# Reading the interface between a nanobody and Mal d 1

The starting design is a 119-residue nanobody that sits against a helical stretch, and the neighbouring loops and strands, of Mal d 1, the major apple allergen.

Target sequence: MVVKTKQDQITVGVAVEALWKAMALDAVIVIPKIMSSIVRSIDVIEGDGGLGSVLLFNLATYSVESNRVQTEKIVELDESQYRYALQVVKGPALTLRNFSALTSFFQLRKMGEQETLVDMKVEYETEKEEANSGEIAMQPVTSYIQLLEKYLLES

Starting nanobody: QVKLQESGGGLVQPGGSLRLSCASSVPGYKLYSSGWYRQAPGKQRELVAGISSHGLTVYADSVKGRFTISRDDAKNTVFLQMNSLTTEDTAVYYCNALFVNKNEGLDYWGQGTQVTVSS

A model of the two together, with the target as the first chain:
Amino acid sequence: MVVKTKQDQITVGVAVEALWKAMALDAVIVIPKIMSSIVRSIDVIEGDGGLGSVLLFNLATYSVESNRVQTEKIVELDESQYRYALQVVKGPALTLRNFSALTSFFQLRKMGEQETLVDMKVEYETEKEEANSGEIAMQPVTSYIQLLEKYLLES
Amino acid sequence: QVKLQESGGGLVQPGGSLRLSCASSVPGYKLYSSGWYRQAPGKQRELVAGISSHGLTVYADSVKGRFTISRDDAKNTVFLQMNSLTTEDTAVYYCNALFVNKNEGLDYWGQGTQVTVSS
Repeated sequence: MVVKTKQDQITVGVAVEALWKAMALDAVIVIPKIMSSIVRSIDVIEGDGGLGSVLLFNLATYSVESNRVQTEKIVELDESQYRYALQVVKGPALTLRNFSALTSFFQLRKMGEQETLVDMKVEYETEKEEANSGEIAMQPVTSYIQLLEKYLLES
Repeated sequence: QVKLQESGGGLVQPGGSLRLSCASSVPGYKLYSSGWYRQAPGKQRELVAGISSHGLTVYADSVKGRFTISRDDAKNTVFLQMNSLTTEDTAVYYCNALFVNKNEGLDYWGQGTQVTVSS
């Protein structure tokens, strides 16, 4: 039962305030738009969309009914430091990818008027040691930031 | 058919104030989050202020301390109070509003309202 981490950074060509809004304020609408092949919709099933809220992701492409939903909890939301974190509570991100725990963390830092540095961290647990578990956990996080950049540049 | 009604723009002298409103009627949906954007001639549209479902706000550095975004959920209306206006604030201001019900989200934009700051 060892919590492991993987960290990475990416610079995106958008304003920090716009990225923060899309990520932390608008996620329920934005995520299904930019990830429509994976996420059909998101419902807020506990809370009001703020810290501690639980989001139910209705997933687009799974034949087994138990894999059609995933729940994630907002465990960090700090607008003064642009910190945001989502913990997977239940769903195929855990069961189909061999994680017993998975949490994604973001911190945004302004680098210019249209330039934002994104610090990304995943914390995860697995039942067996695999050399690439950190890369597997991080890849969706990196993809999400790249899709957010594309969304914002195209709007 | 959903439409956003923007109002409150106009001509004002430097140092003055304006209050923008963005009202909507979307039967069966709740206002989730919203934002005010602006576009000056020859410039890209930029986020001015945003507000979340629970009142969390974000502001562009250029307006922080002078502008305040707020919402009245009973009226499905979002406001932008603009104080200490300068000529750099001259732009068309657009309201964006995101709405939800069970399993569906909607994203609507207003037509824009002109704000002109000049002596």

Every structure and binding effect here comes from computation rather than measurement. Residues are numbered sequentially along each chain, not by an antibody scheme.

The nanobody's binding loops divide the site. CDR1 meets target Asp26 and Val28, CDR3 covers target Ile29 and Lys33, and CDR2 spreads from target Trp20 and Leu25 to Asp48 and Glu79. The framework rests against target Glu17 and Lys21. Each mutant makes two swaps in the parent, the best design so far, and is compared with it.

## CDR1 and CDR3 beside the target helices

The first mutant combines p.Ser34Tyr and p.Asn103His. Ser34 only grazes target Lys21, while Asn103 hydrogen-bonds to target Asp43 and Asn58. The pair is predicted to be strongly deleterious. No reliable binding arrangement emerges, so the new contacts are unknown.

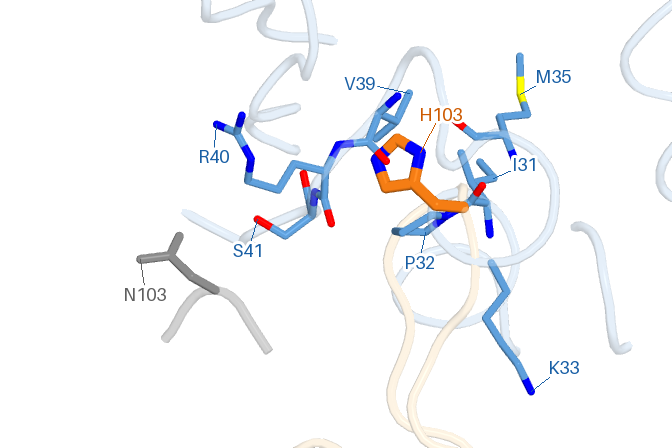
The p.Asn103His swap overlaid on the parent's pose, with the old side chain gray, the new one orange, and target residues including Lys33, Arg40 and Ser41 blue. Here and below, any dashes link polar atoms that lie close in one sampled model; the text follows the consensus of the predictions, so the two can differ.

Next, p.Ser34Glu comes with p.Leu106Trp, replacing residues that brush target Lys21 and Ile29, respectively. Affinity is expected to fall sharply, and the complex cannot be modelled with confidence. Both replacements are larger, so crowding is one possibility.

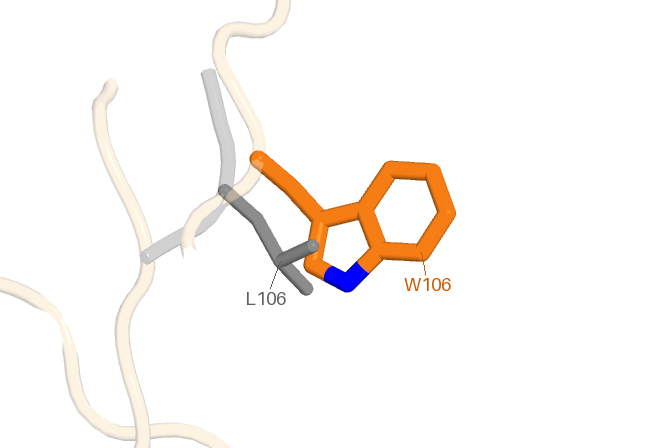
The p.Leu106Trp swap, with no target residue near enough to be drawn.

The swaps p.Ser34Asp and p.Phe99Trp also alter light contacts with target Lys21 and Ile29. This mutant is predicted to be strongly deleterious, with an uncertain placement. An acid near a lysine looks attractive, but proximity alone does not guarantee the geometry of a salt bridge.

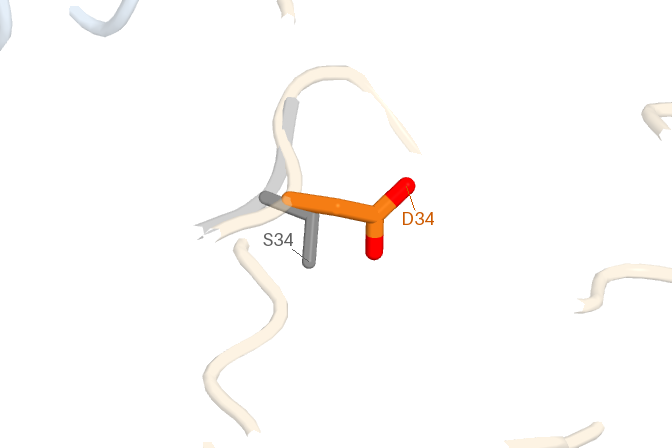
The p.Ser34Asp swap on the parent's pose, with no target residue close enough to show.

## Around target Leu25 and Asp26

In CDR2, p.Leu56Ile changes a residue lying against target Leu25, Leu77 and Glu79, and p.Val58Ala shortens one touching target Glu17 and Trp20. Together they are expected to reduce affinity greatly. There is no dependable structure to inspect, but moving one branch and trimming another could loosen the hydrophobic fit.

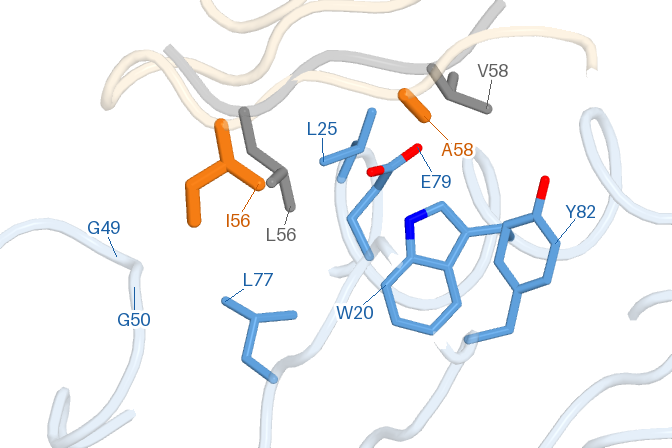
The p.Leu56Ile and p.Val58Ala swaps near target Trp20, Leu25, Leu77 and Glu79.

The next pair is p.Ser52Val and p.Leu98Lys. Ser52 rests on target Leu25, and Leu98 on target Asp26 and Ile29. The predicted effect is strongly deleterious, and the binding mode is unresolved. Lysine might complement the aspartate, but it would also put a charge beside the nonpolar isoleucine.

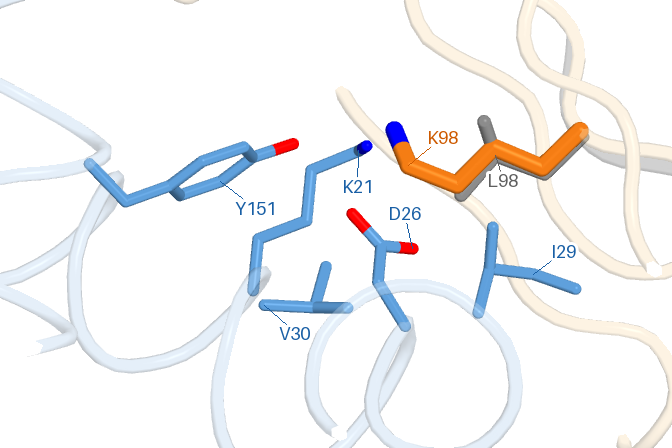
The p.Leu98Lys swap on the parent's pose, near target Asp26, Ile29 and Tyr151.

With p.Ser33Tyr and p.Asp107Phe, aromatic rings replace a serine hydrogen-bonded to target Asp26 and an aspartate salt-bridged to target Lys33. A large loss of affinity is expected, and no trustworthy complex results. Phenylalanine cannot keep the salt bridge, and tyrosine probably cannot place its hydroxyl where serine does.

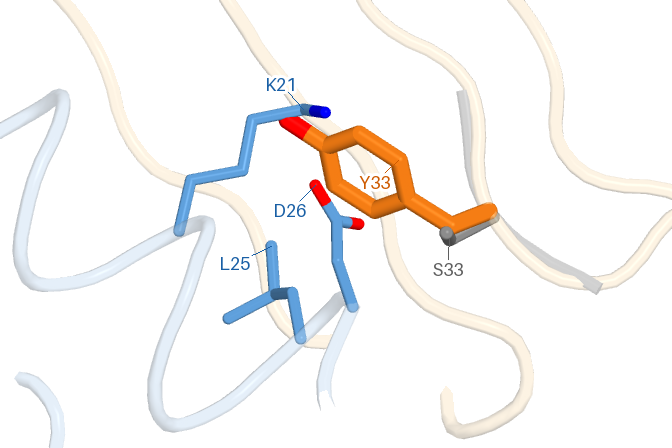
The p.Ser33Tyr swap on the parent's pose, beside target Lys21, Leu25 and Asp26.

Another mutant joins p.Ser33Asn, at the hydrogen bond to target Asp26, with p.Leu56Tyr, at the patch of target Leu25, Leu77 and Glu79. It is predicted to be strongly deleterious, leaving its contacts uncertain. Asparagine can donate a hydrogen bond, but its reach, or the tyrosine's bulk, may not fit.

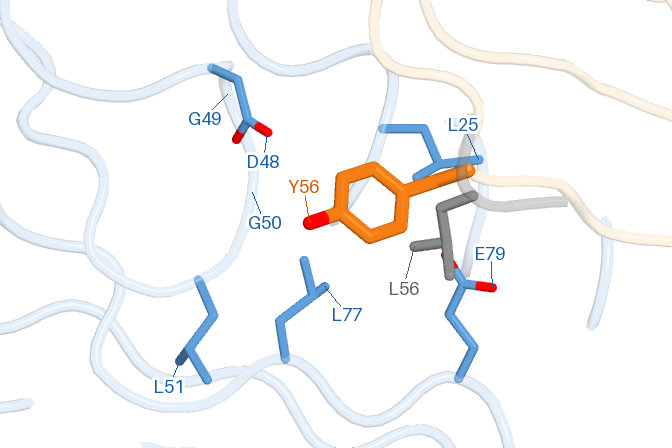
The p.Leu56Tyr swap among target Leu25, Gly49, Leu77 and Glu79.

In p.Ser33Ile with p.Tyr59Asn, the partner of target Asp26 changes alongside a tyrosine that skims target Glu17. Affinity is expected to drop steeply, with no convincing placement. Isoleucine's side chain cannot hydrogen-bond to the aspartate, which plausibly contributes.

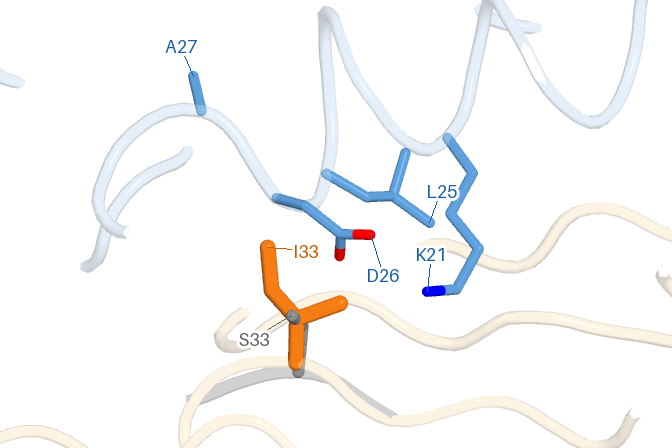
The p.Ser33Ile swap on the parent's pose, near target Leu25, Asp26 and Ala27.

Then come p.Ser53Gly and p.Leu98Asp. Ser53 hydrogen-bonds to the backbone of target Asp48, and Leu98 contacts target Asp26 and Ile29. The combination is predicted to be strongly deleterious, so the starting design remains the parent. The geometry is uncertain, but Asp98 could repel target Asp26 while giving up hydrophobic contact.

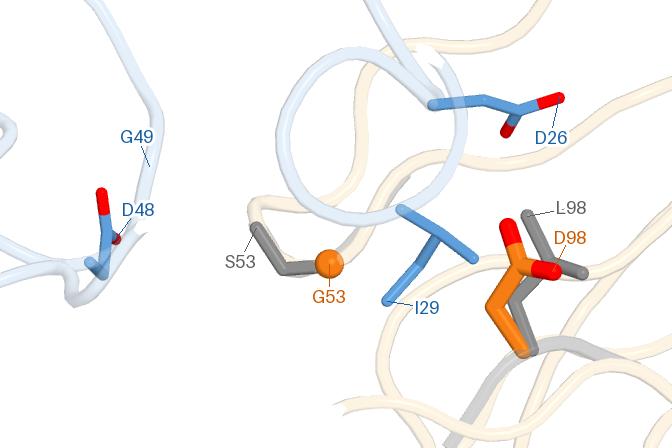
The p.Leu98Asp and p.Ser53Gly swaps on the parent's pose, with target Asp26, Ile29, Asp48 and Gly49.

## Toward target Glu79 and Lys21

The next mutant carries p.Leu56Arg and p.Val100Ile. Leu56 touches target Leu25, Leu77 and Glu79, and Val100 touches target Ile29. The pair is predicted to be beneficial, and both swaps pass into the new parent.

Arg56 stays against target Leu77 and Glu79 and forms a salt bridge with the latter. Arginine probably suits this mixed patch because it has a hydrocarbon stem and a charged tip. Ile100 remains on target Ile29. Elsewhere, nanobody Tyr32 gains contacts with target Asp26 and Ile29 and a hydrogen bond to the Val28 backbone, while the hydrogen bonds from nanobody Tyr37 and Ser53 disappear. Neither swap can be credited alone.

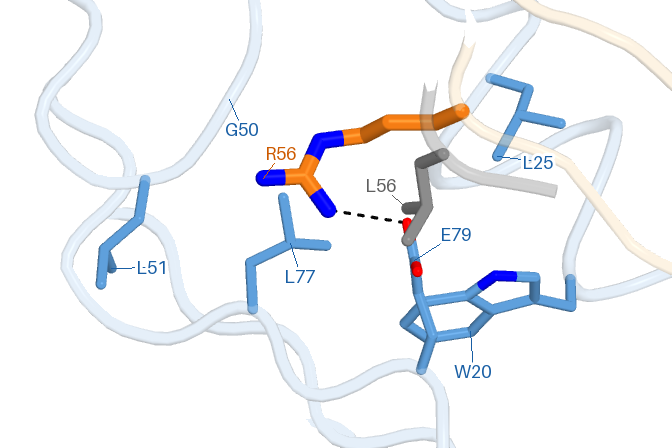
The p.Leu56Arg swap beside target Leu25, Leu77 and Glu79.

On this parent, p.Gly35Asn and p.Tyr59Ser replace residues in faint contact with target Lys21 and Glu17, respectively. They are expected to reduce affinity and are not kept. Asn35 and the backbone of nanobody Ser34 now hydrogen-bond to target Lys21. However, nanobody Leu47 loses that lysine, Val58 loses target Glu17, and Tyr32 loses its bond to target Val28. The new polar contacts may not repay those losses.

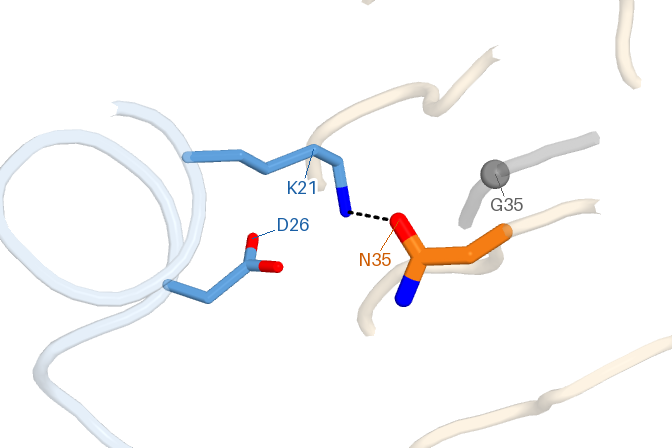
The p.Gly35Asn swap with target Lys21 and Asp26.

The pair p.Gly35Gln and p.Arg56Gln changes the glycine near target Lys21 and the arginine against target Leu77 and Glu79. The prediction is strongly deleterious, without a reliable complex. Neutral glutamine cannot preserve the salt bridge, and position 35 may have little room for a long side chain.

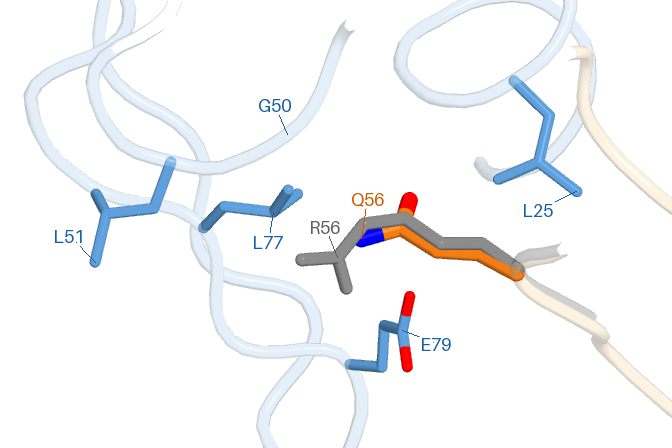
The p.Arg56Gln swap on the parent's pose, near target Leu25, Leu77 and Glu79.

## The target's Asp48 loop and the adjoining helices

The swaps p.His54Leu and p.Asn103Ser alter two hydrogen-bonding residues. In the current parent, His54 bonds to the backbone of target Asp48, and Asn103 to target Ser41. A large reduction in affinity is expected. Leu54 lies against target Asp48 and Gly49 without a hydrogen bond, and Ser103 hardly reaches target Ser41. Losing those polar links is a likely cause.

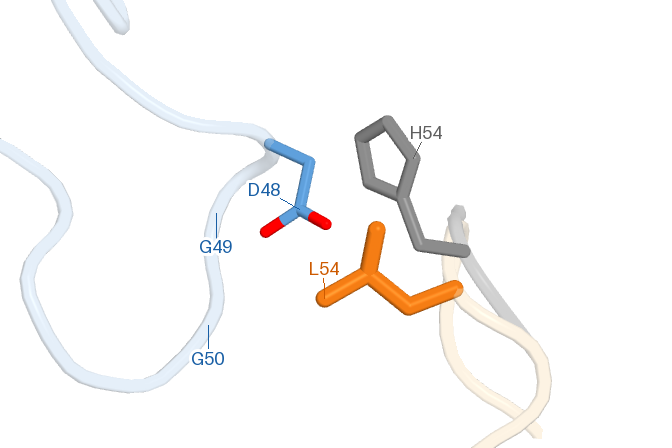
The p.His54Leu swap beside target Asp48, Gly49 and Gly50.

Two hydrophobic residues change in p.Val58Met and p.Leu98Val. Val58 contacts target Glu17, Trp20, Lys21 and Leu25, while Leu98 spans target Asp26 and Ile29. The mutant is predicted to be strongly deleterious. Met58 keeps the same neighbours, but Val98 no longer reaches target Asp26, and nanobody Tyr32 loses its contacts with target Asp26 and Ile29 and its bond to Val28. This suggests that length matters at position 98, although methionine may contribute too.

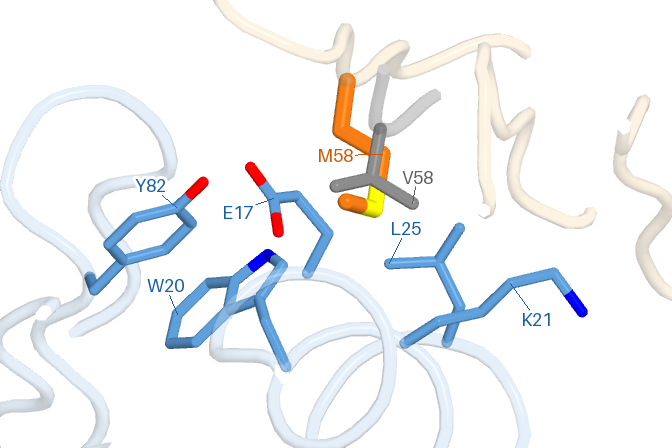
The p.Val58Met swap among target Glu17, Trp20, Lys21 and Leu25.

Next are p.Tyr32Asn and p.Asn103Gln. Tyr32 lies across target Asp26, Val28 and Ile29 and hydrogen-bonds to the target backbone at Leu25 and Val28, while Asn103 bonds to target Ser41. Affinity is expected to fall greatly, and the placement becomes unreliable. Asparagine is probably too small to replace the ring's broad contact.

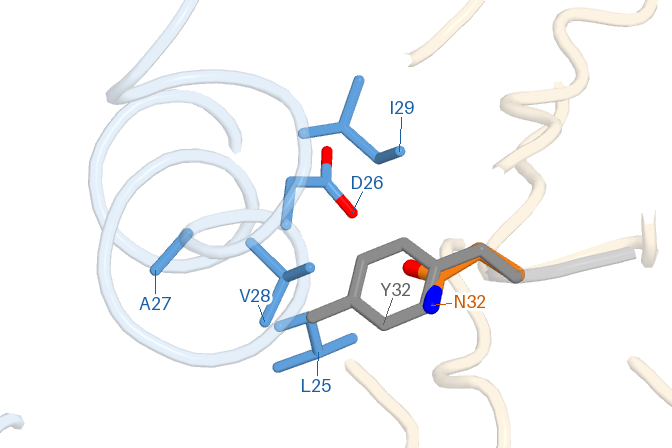
The p.Tyr32Asn swap along target Leu25 through Ile29.

Two positive charges arrive with p.Ser33Lys and p.Ile51Lys. Ser33 bonds to target Asp26, and Ile51 just brushes target Lys21 and Leu25. This is predicted to be strongly deleterious, with no well-defined complex. Lysine may be too long at position 33, and because Ile51 usually faces a nanobody's core, a charge there could disturb the fold.

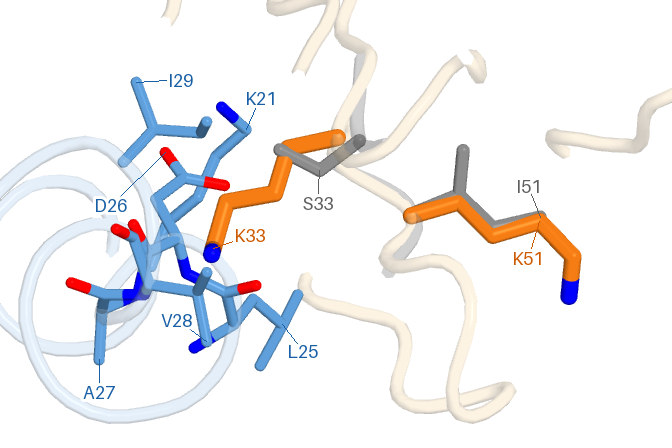
The p.Ser33Lys and p.Ile51Lys swaps on the parent's pose, near target Lys21, Leu25 and Asp26.

Another mutant pairs p.Ser53Arg with p.Asn101Gly. In the parent, Ser53 only grazes target Asp48, and Asn101 has no consistent target contact. The swaps are expected to enhance affinity, and both are kept.

Neither new residue holds a steady contact with the target. Nanobody Arg56 gains hydrogen bonds to the target backbone at Ala24 and Gly49, while Tyr32 loses its contact with target Asp26 and its bond to Val28, and nanobody Val58 leaves target Leu25. The loops may settle differently, but the contacts do not clearly explain the gain.

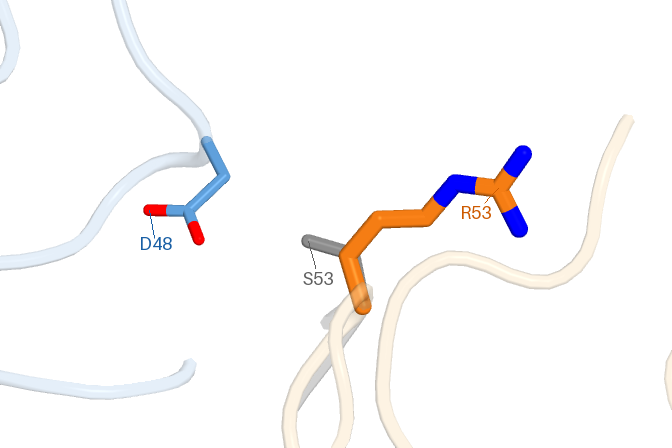
The p.Ser53Arg swap with target Asp48.

## The whole interface

The best design carries p.Ser53Arg, p.Leu56Arg, p.Val100Ile and p.Asn101Gly. Its interface is modelled with confidence, and it is predicted to be a large improvement on the start.

Final nanobody: QVKLQESGGGLVQPGGSLRLSCASSVPGYKLYSSGWYRQAPGKQRELVAGISRHGRTVYADSVKGRFTISRDDAKNTVFLQMNSLTTEDTAVYYCNALFIGKNEGLDYWGQGTQVTVSS

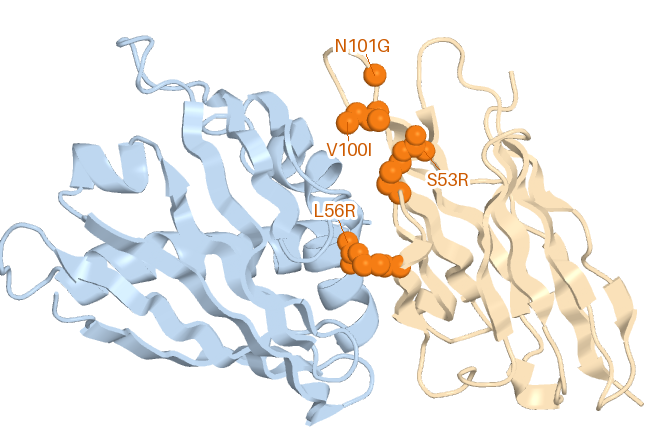
The final complex, with the target pale blue, the nanobody pale orange, and side chains that differ from the start as orange spheres.

Because all swaps come in pairs, lessons about single positions are inferences. The predictions favor hydrophobic cover on the helices: nanobody Leu98 and Ile100 over target Ile29, Tyr32 against target Val28 and Ile29, Val58 on target Trp20, and Leu47 along target Glu17 and Lys21. Among polar contacts, they favor a small serine at nanobody position 33 for target Asp26, a hydrogen-bonding histidine at 54 for the target's Asp48 backbone, and a long, positive arginine at 56 for target Glu79. Nanobody Asp61 and Asp107 add links to target Lys110 and Tyr151.

The predictions disfavor mutants that enlarge nanobody positions 33 to 35, charge or shorten Leu98, replace Asn103, or give up the ring of Tyr32, the hydrogen bond of His54 or the charge of Arg56.